Biochemist: The target is a bacterial EthD domain-containing protein: MVKLTVLYNLPPDRDAEEFVRWRTTTHQEENAGMPGVIKTDFYIAVNEPDGTPPRYRYITEVWWETMEELRAAFYDPEVQAQLAKDGETFTDRLFLISEEIVTTDN

The starting antibody Fv, numbered sequentially along each of its heavy (HC) and light (LC) chains, is: VH: QITLKESGPTLVKPTQTLTLTCTFSGFSLPTMFMADSWIRQPPGKALEWLALINLYGYKRNNPSLKSRLTVTKDTSKNQVVLTMTNMDPVDTATYYCARSETIYYKEYWGQGTLVTVSS VL: DIQMTQSPSSLSTSVGDRVTITCRASQGIYNWLAWYQQKPGKAPKLLIYEASRLQSGVASRFSGSGSGTDFTFTISSLQPEDVATYFCQQYDSAPTTFGQGTKLEIK

Here is the predicted structure of the unmutated complex.
Amino acid sequence: MVKLTVLYNLPPDRDAEEFVRWRTTTHQEENAGMPGVIKTDFYIAVNEPDGTPPRYRYITEVWWETMEELRAAFYDPEVQAQLAKDGETFTDRLFLISEEIVTTDN
Amino acid sequence: QITLKESGPTLVKPTQTLTLTCTFSGFSLPTMFMADSWIRQPPGKALEWLALINLYGYKRNNPSLKSRLTVTKDTSKNQVVLTMTNMDPVDTATYYCARSETIYYKEYWGQGTLVTVSS
Amino acid sequence: DIQMTQSPSSLSTSVGDRVTITCRASQGIYNWLAWYQQKPGKAPKLLIYEASRLQSGVASRFSGSGSGTDFTFTISSLQPEDVATYFCQQYDSAPTTFGQGTKLEIK
């Protein structure tokens, strides 16, 4: 399996509760509907016990079976155009594409 | 400091295949969202977007022209090539290549090349 | 496809005058609109993106405004070198589409 990981923050003036509502409803459905998507998760990173905030507050992960499927979906020009528009809103975005090397199910 | 230049035939006959080459020169750092487009402008008419190829080699054609268009990229030559089949006199236009850093609006344009389609 | 309608189709005015050109989109496009200048025999030059943001290196006499369906491009004081055709581009939805242009001349 292969995955796309997106790490990001919101600008300080953005309403986090409004964003999370949209992200967990409409946008989650859009991500799950992309061709070949096996799984997609959204995470909110938590502070360390001493209150230290995470470098990235928000995490989106999307899985495909093959790298070919991931690249066809992620690098689609219309998807890339939307990601560029989103960059007007989100800060500190980091995109990681990863290949599963080993996995263990318990 | 990047420059774009279109090259290819200026006169083609109906039914022939047009091949145009866009050659990039100068320094450019690739951006994630960078894409190259072909756009045409018939005499006295609006610009029409034809096709796009992004940094990663993924493509989109204008649906109105469907399978007539093929766009390819040769990174070793810094070239993007448009092939358009079954040319017709209505396809007479100035053809531009353009680069966008965000795949939206076009920051860099070639000078354009007029292609006339006639018997 | 989103149709872009420009007005006027041509305009003749004097150096120093304020110039106003409009674009109307056939559906809402938020602020995903660009303005270009095209001088005779030359390639288009990007002036404005996101409806109102001035491209680097573009003179401050050029400006844009609007959102949704109605957009305005303004030259605050026309200069001789501004003789050109001006057109808009929507980039909200594929395929991207362009206005037919406004030819600007000096009396």

Structural biologist: All the structures and binding changes here are computed predictions, not measurements.

Biochemist: The first step is HC F33E. What does that phenylalanine touch?

Structural biologist: It lies against target Q80, L83 and A84. The variant is predicted to bind far more weakly, and the model cannot place it reliably. The likely cost is losing the ring's packing while bringing a charge into a largely nonpolar patch.

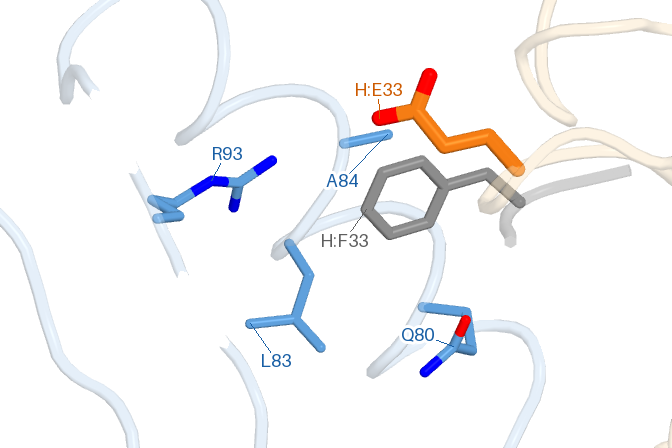
HC F33E is laid onto the parent's pose, with the old side chain gray, the new one orange, and target Q80, L83, A84 and R93 blue. Here and below, any dashes link polar atoms that lie close in one sampled model; the text goes by what most predictions agree on, which may be fewer bonds.

Biochemist: What about HC I103F/LC W32Y?

Structural biologist: In the parent, the isoleucine meets target Q80 and A81, and the tryptophan meets target K85 and E88. The pair scores far below it, with no dependable structure. A rigid phenyl ring may crowd the helix, though this step cannot separate the two mutations.

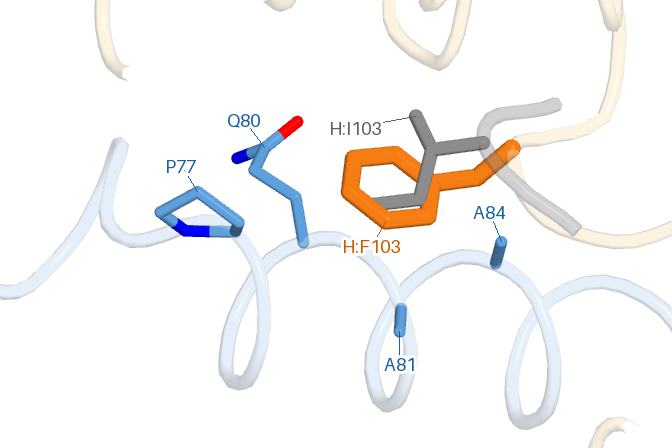
HC I103F is shown with target P77, Q80, A81 and A84.

Biochemist: How does HC K59S/LC S93K fare?

Structural biologist: The HC lysine only grazes target P77, and the LC serine has no lasting target contact. The result is a predicted gain, so this becomes the parent. HC S59 still just brushes that proline and LC K93 finds no steady partner, so the contacts don't explain the improvement.

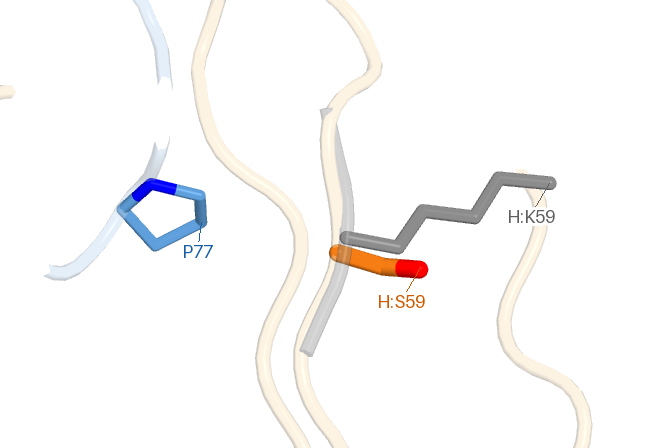
HC K59S appears beside target P77.

Biochemist: And HC M32V/F33D, in CDR-H1?

Structural biologist: The methionine rests on target F74 and F95, while the phenylalanine covers target Q80, L83 and A84. Replacing both brings a large predicted loss and leaves the binding mode uncertain. Valine may not reach the aromatic pair, and aspartate probably suits the nonpolar patch no better than glutamate.

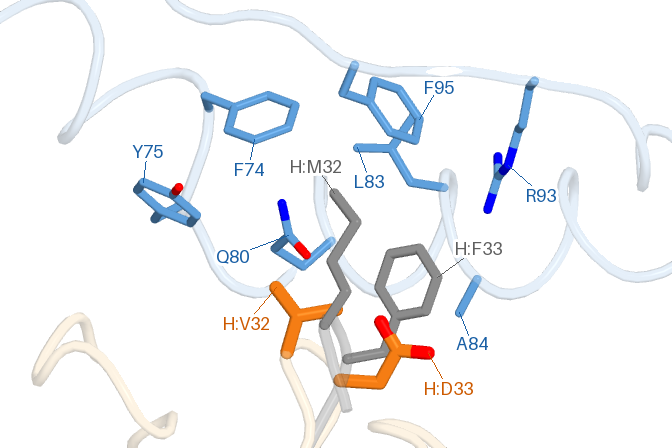
HC M32V/F33D is drawn among target F74, Q80, L83, A84 and F95.

Biochemist: What happens with HC F33L alone?

Structural biologist: It replaces the same ring over target Q80, L83 and A84, and is predicted to bind far worse. No convincing complex emerges. Since leucine is nonpolar, unwanted charge cannot be the whole explanation at this position. I infer that the ring's size and flat shape matter.

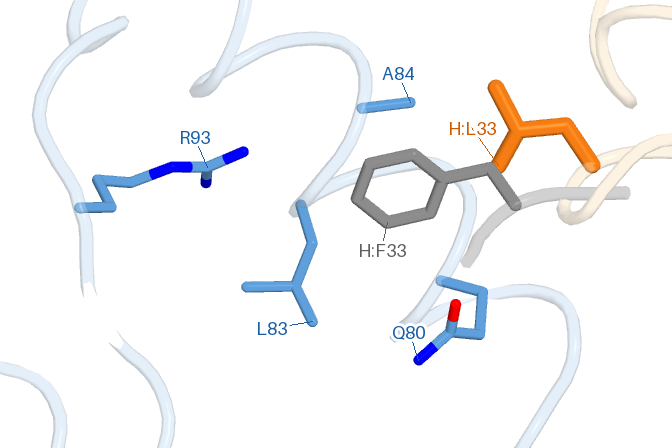
HC F33L is shown with target Q80, L83, A84 and R93.

Biochemist: Next is HC Y56I/I103M. Where do those sit?

Structural biologist: The tyrosine, in CDR-H2, leans on target Y75, and the isoleucine, in CDR-H3, on target Q80 and A81. The variant is inferior by the score. Both new residues keep those partners, and HC M103 also reaches target P77. Lost aromatic packing or the cost of ordering a flexible methionine could outweigh that added contact.

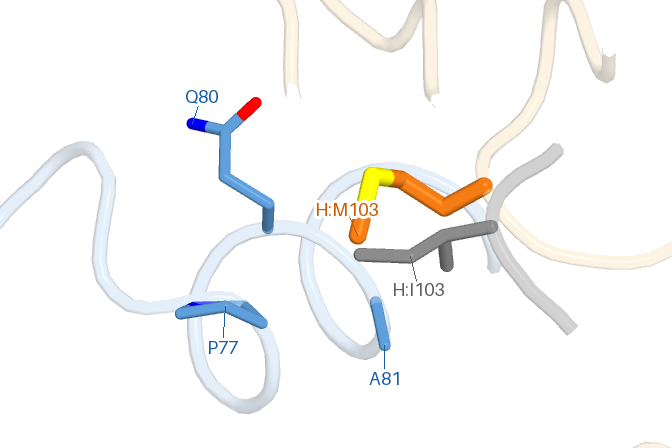
HC I103M appears with target P77, Q80 and A81.

Biochemist: What does HC L52K/Y104N do?

Structural biologist: The leucine sits against target P77, and in this parent the tyrosine contacts target A81 and K85. The design scores far below the parent and has no trustworthy placement. Burying a lysine or shrinking a ring to a small polar amide could each be responsible.

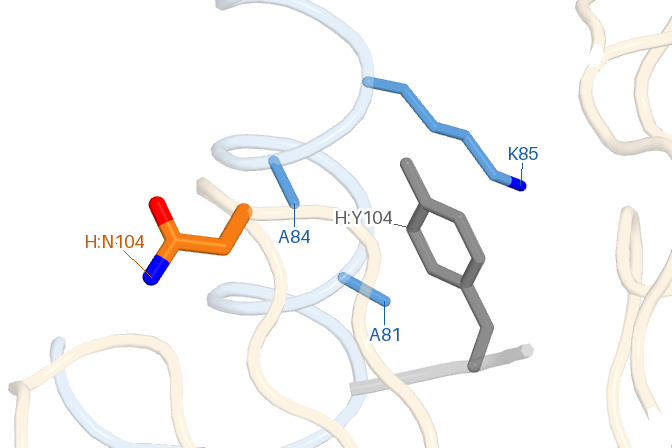
HC Y104N is laid onto the parent's pose near target A81, A84 and K85.

Biochemist: And HC F33E/S59F?

Structural biologist: The phenylalanine covers target Q80, L83 and A84, whereas the serine skims target P77. There is a large predicted loss, with no reliable complex to inspect. HC F33E alone has a similar effect on the starting design, so it probably suffices here, and we learn little about HC S59F.

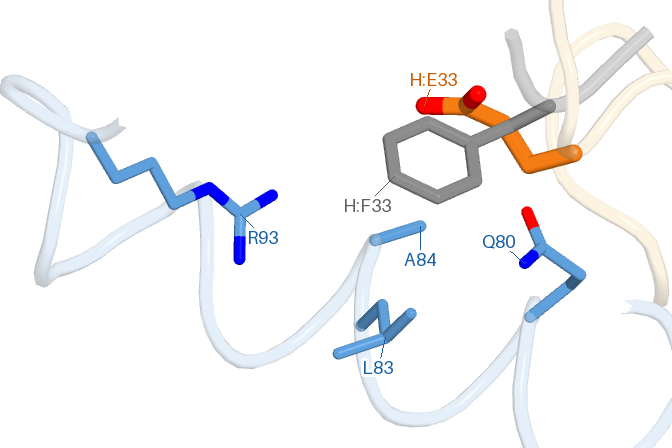
HC F33E is drawn with target Q80, L83, A84 and R93.

Biochemist: How about HC L52Y/LC D92Q?

Structural biologist: The leucine contacts target P77. The aspartate holds target K85 through both a salt bridge and a hydrogen bond from its own backbone. This variant is predicted to bind much more weakly, and its position on the target is unresolved. Tyrosine may be too bulky beside the proline, and neutral glutamine cannot form a salt bridge, but neither effect is isolated.

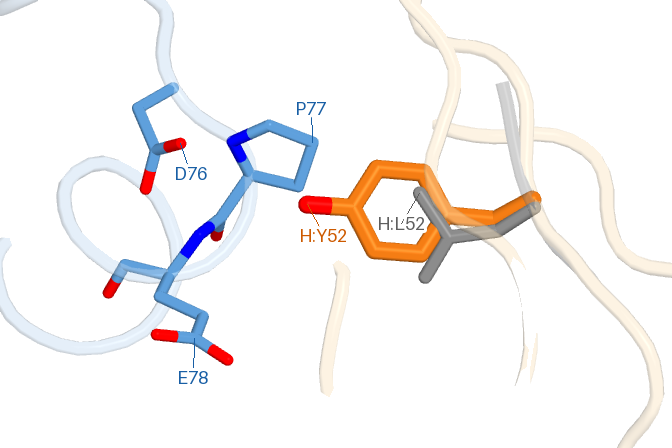
HC L52Y is laid onto the parent's pose beside target D76, P77 and E78.

Biochemist: What comes of HC I103V/LC W32Y?

Structural biologist: The isoleucine touches target Q80 and A81, the tryptophan target K85 and E88. The pair scores about level with the parent, which stays. Valine keeps both partners, while tyrosine keeps only target K85. With LC W32Y tolerated here, HC I103F looks the likelier cause of the second step's loss, perhaps because that site prefers a compact, branched side chain.

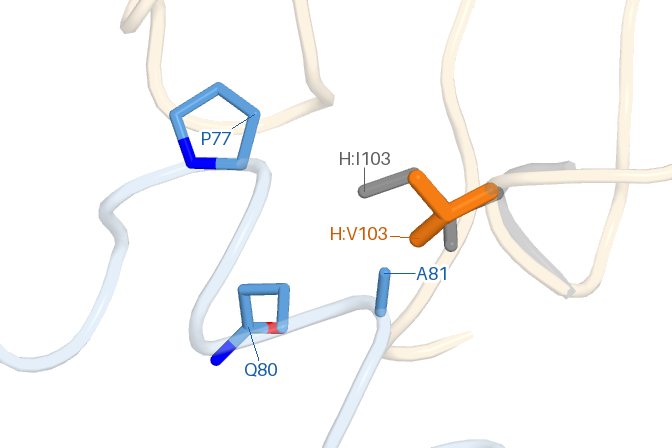
HC I103V is shown with target P77, Q80 and A81.

Biochemist: And LC A94F/T96W, in CDR-L3?

Structural biologist: The alanine hardly reaches target E78, and the threonine makes no consistent target contact. This design is predicted to bind more tightly and becomes the parent. LC F94 now lies against target P77 and E78, and LC W96 against target A81. Meanwhile, HC R60 switches its salt bridge from target D76 to E78. The larger rings plausibly fill unused space along the helix, although the credit belongs to the pair.

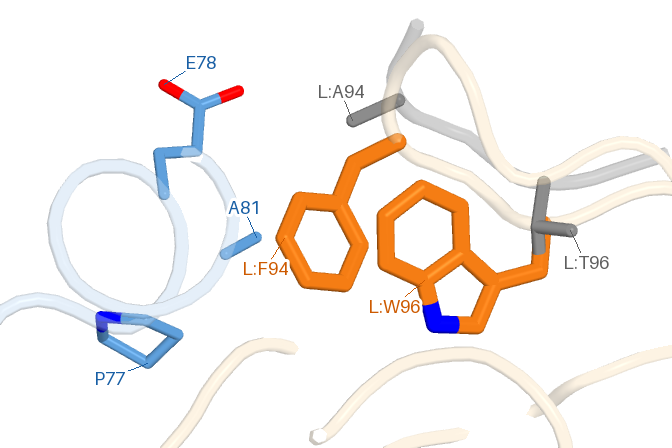
LC A94F/T96W appears with target P77, E78 and A81.

Biochemist: What does HC M32V/F33P do on that parent?

Structural biologist: The methionine still contacts target F74 and F95, and the phenylalanine target Q80, L83 and A84. The variant is far inferior by the score, and the model settles on no clear arrangement. Proline cannot supply an aromatic face and may distort the loop, while the shorter valine may add to the damage.

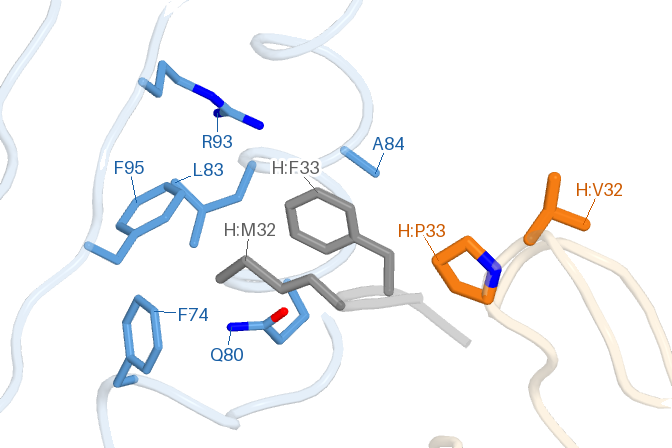
HC M32V/F33P is drawn among target F74, Q80, L83, A84 and F95.

Biochemist: How does HC A35G/T102D compare?

Structural biologist: The alanine has no stable contact with the target, and the threonine just brushes target A84. The pair is predicted to bind worse. Neither new residue steadily engages the target, though HC F33 picks up target R93 and HC R60 regains its salt bridge to target D76. Those additions don't account for a loss. Glycine might loosen the support beneath CDR-H1, or aspartate might be poorly solvated near the interface.

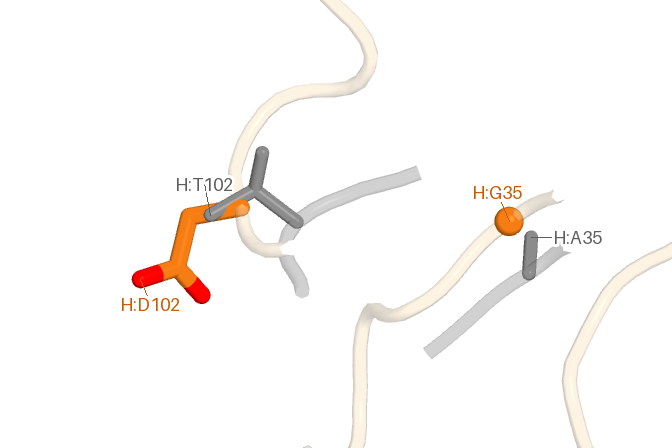
HC A35G/T102D is shown with no target residue close enough to draw.

Biochemist: What about HC Y104L?

Structural biologist: Here the tyrosine rests on target A84 and K85. The mutation is superior by the score and is carried forward. Leucine retains both contacts and adds target A81. Its branched, nonpolar side chain probably fits the two alanines and the lysine's hydrocarbon stem more snugly than a flat ring. Asparagine, though similar in size, would lack that hydrophobic surface.

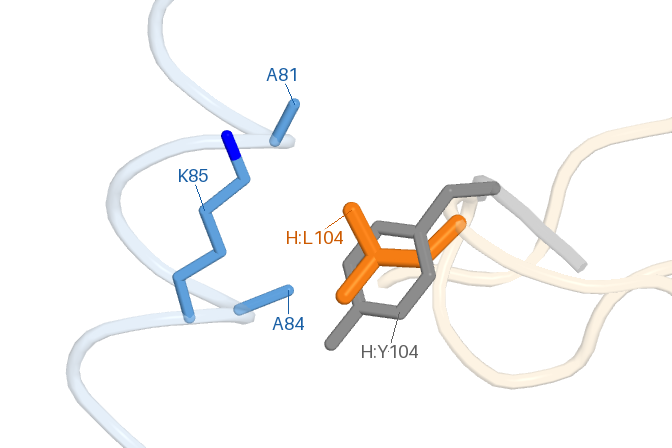
HC Y104L appears with target A81, A84 and K85.

Biochemist: And HC R60Y/K106F?

Structural biologist: In this parent, the arginine forms salt bridges with target D76 and E78 and lies along target P77 and E78. The lysine has no regular target partner. Predicted binding is essentially unchanged, so the parent stays. HC Y60 preserves the packing without the salt bridges, and HC F106 makes no steady contact. The bridges may therefore add little net benefit, unless the new rings compensate for them.

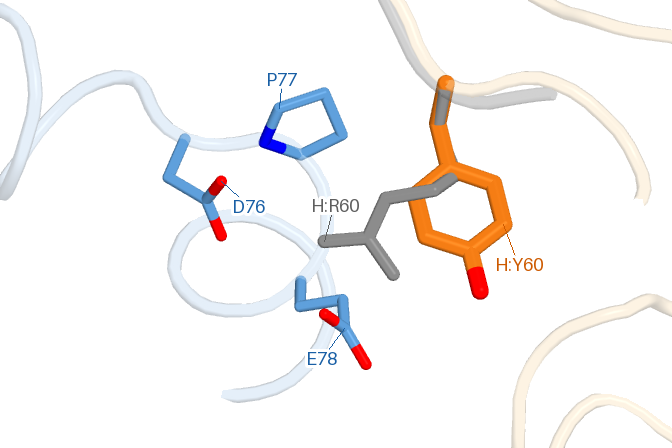
HC R60Y is shown beside target D76, P77 and E78.

Biochemist: Which design ranks highest overall?

Structural biologist: The one carrying HC K59S/Y104L and LC S93K/A94F/T96W. It scores far above the start, and its interface is confidently predicted. Its sequence is: VH: QITLKESGPTLVKPTQTLTLTCTFSGFSLPTMFMADSWIRQPPGKALEWLALINLYGYSRNNPSLKSRLTVTKDTSKNQVVLTMTNMDPVDTATYYCARSETILYKEYWGQGTLVTVSS VL: DIQMTQSPSSLSTSVGDRVTITCRASQGIYNWLAWYQQKPGKAPKLLIYEASRLQSGVASRFSGSGSGTDFTFTISSLQPEDVATYFCQQYDKFPWTFGQGTKLEIK

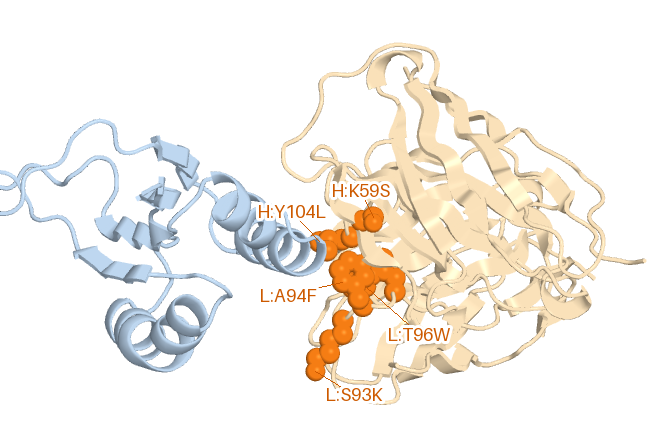
The whole final complex has the target in pale blue and the binder in pale orange, with side chains that differ from the start as orange spheres.

Biochemist: So what does this target want from a binder?

Structural biologist: The predictions favor well-fitted nonpolar packing along the target helix from P77 to K85. The clearest preferences are phenylalanine at HC 33, where even leucine falls far short, and leucine over tyrosine at HC 104. Compact isoleucine or valine suits HC 103, and aromatic rings at LC 94 and 96 help as a pair.

The best design also keeps HC M32 on target F74 and F95, HC L52 on target P77, HC Y56 on target Y75, and the acidic LC D92 paired with target K85. Those positions change only alongside others, so their individual importance is less certain. HC N54, HC Y58 and LC Y91 add hydrogen bonds or packing but are untested. HC 60 and LC 32 both appear to tolerate tyrosine.

The predictions argue most strongly against replacing HC F33. They also suggest avoiding charged or small polar side chains at the nonpolar contacts, and bulky rings at HC 52 or 103. Extra bulk seems most useful where small residues fall short of the target, as in CDR-L3.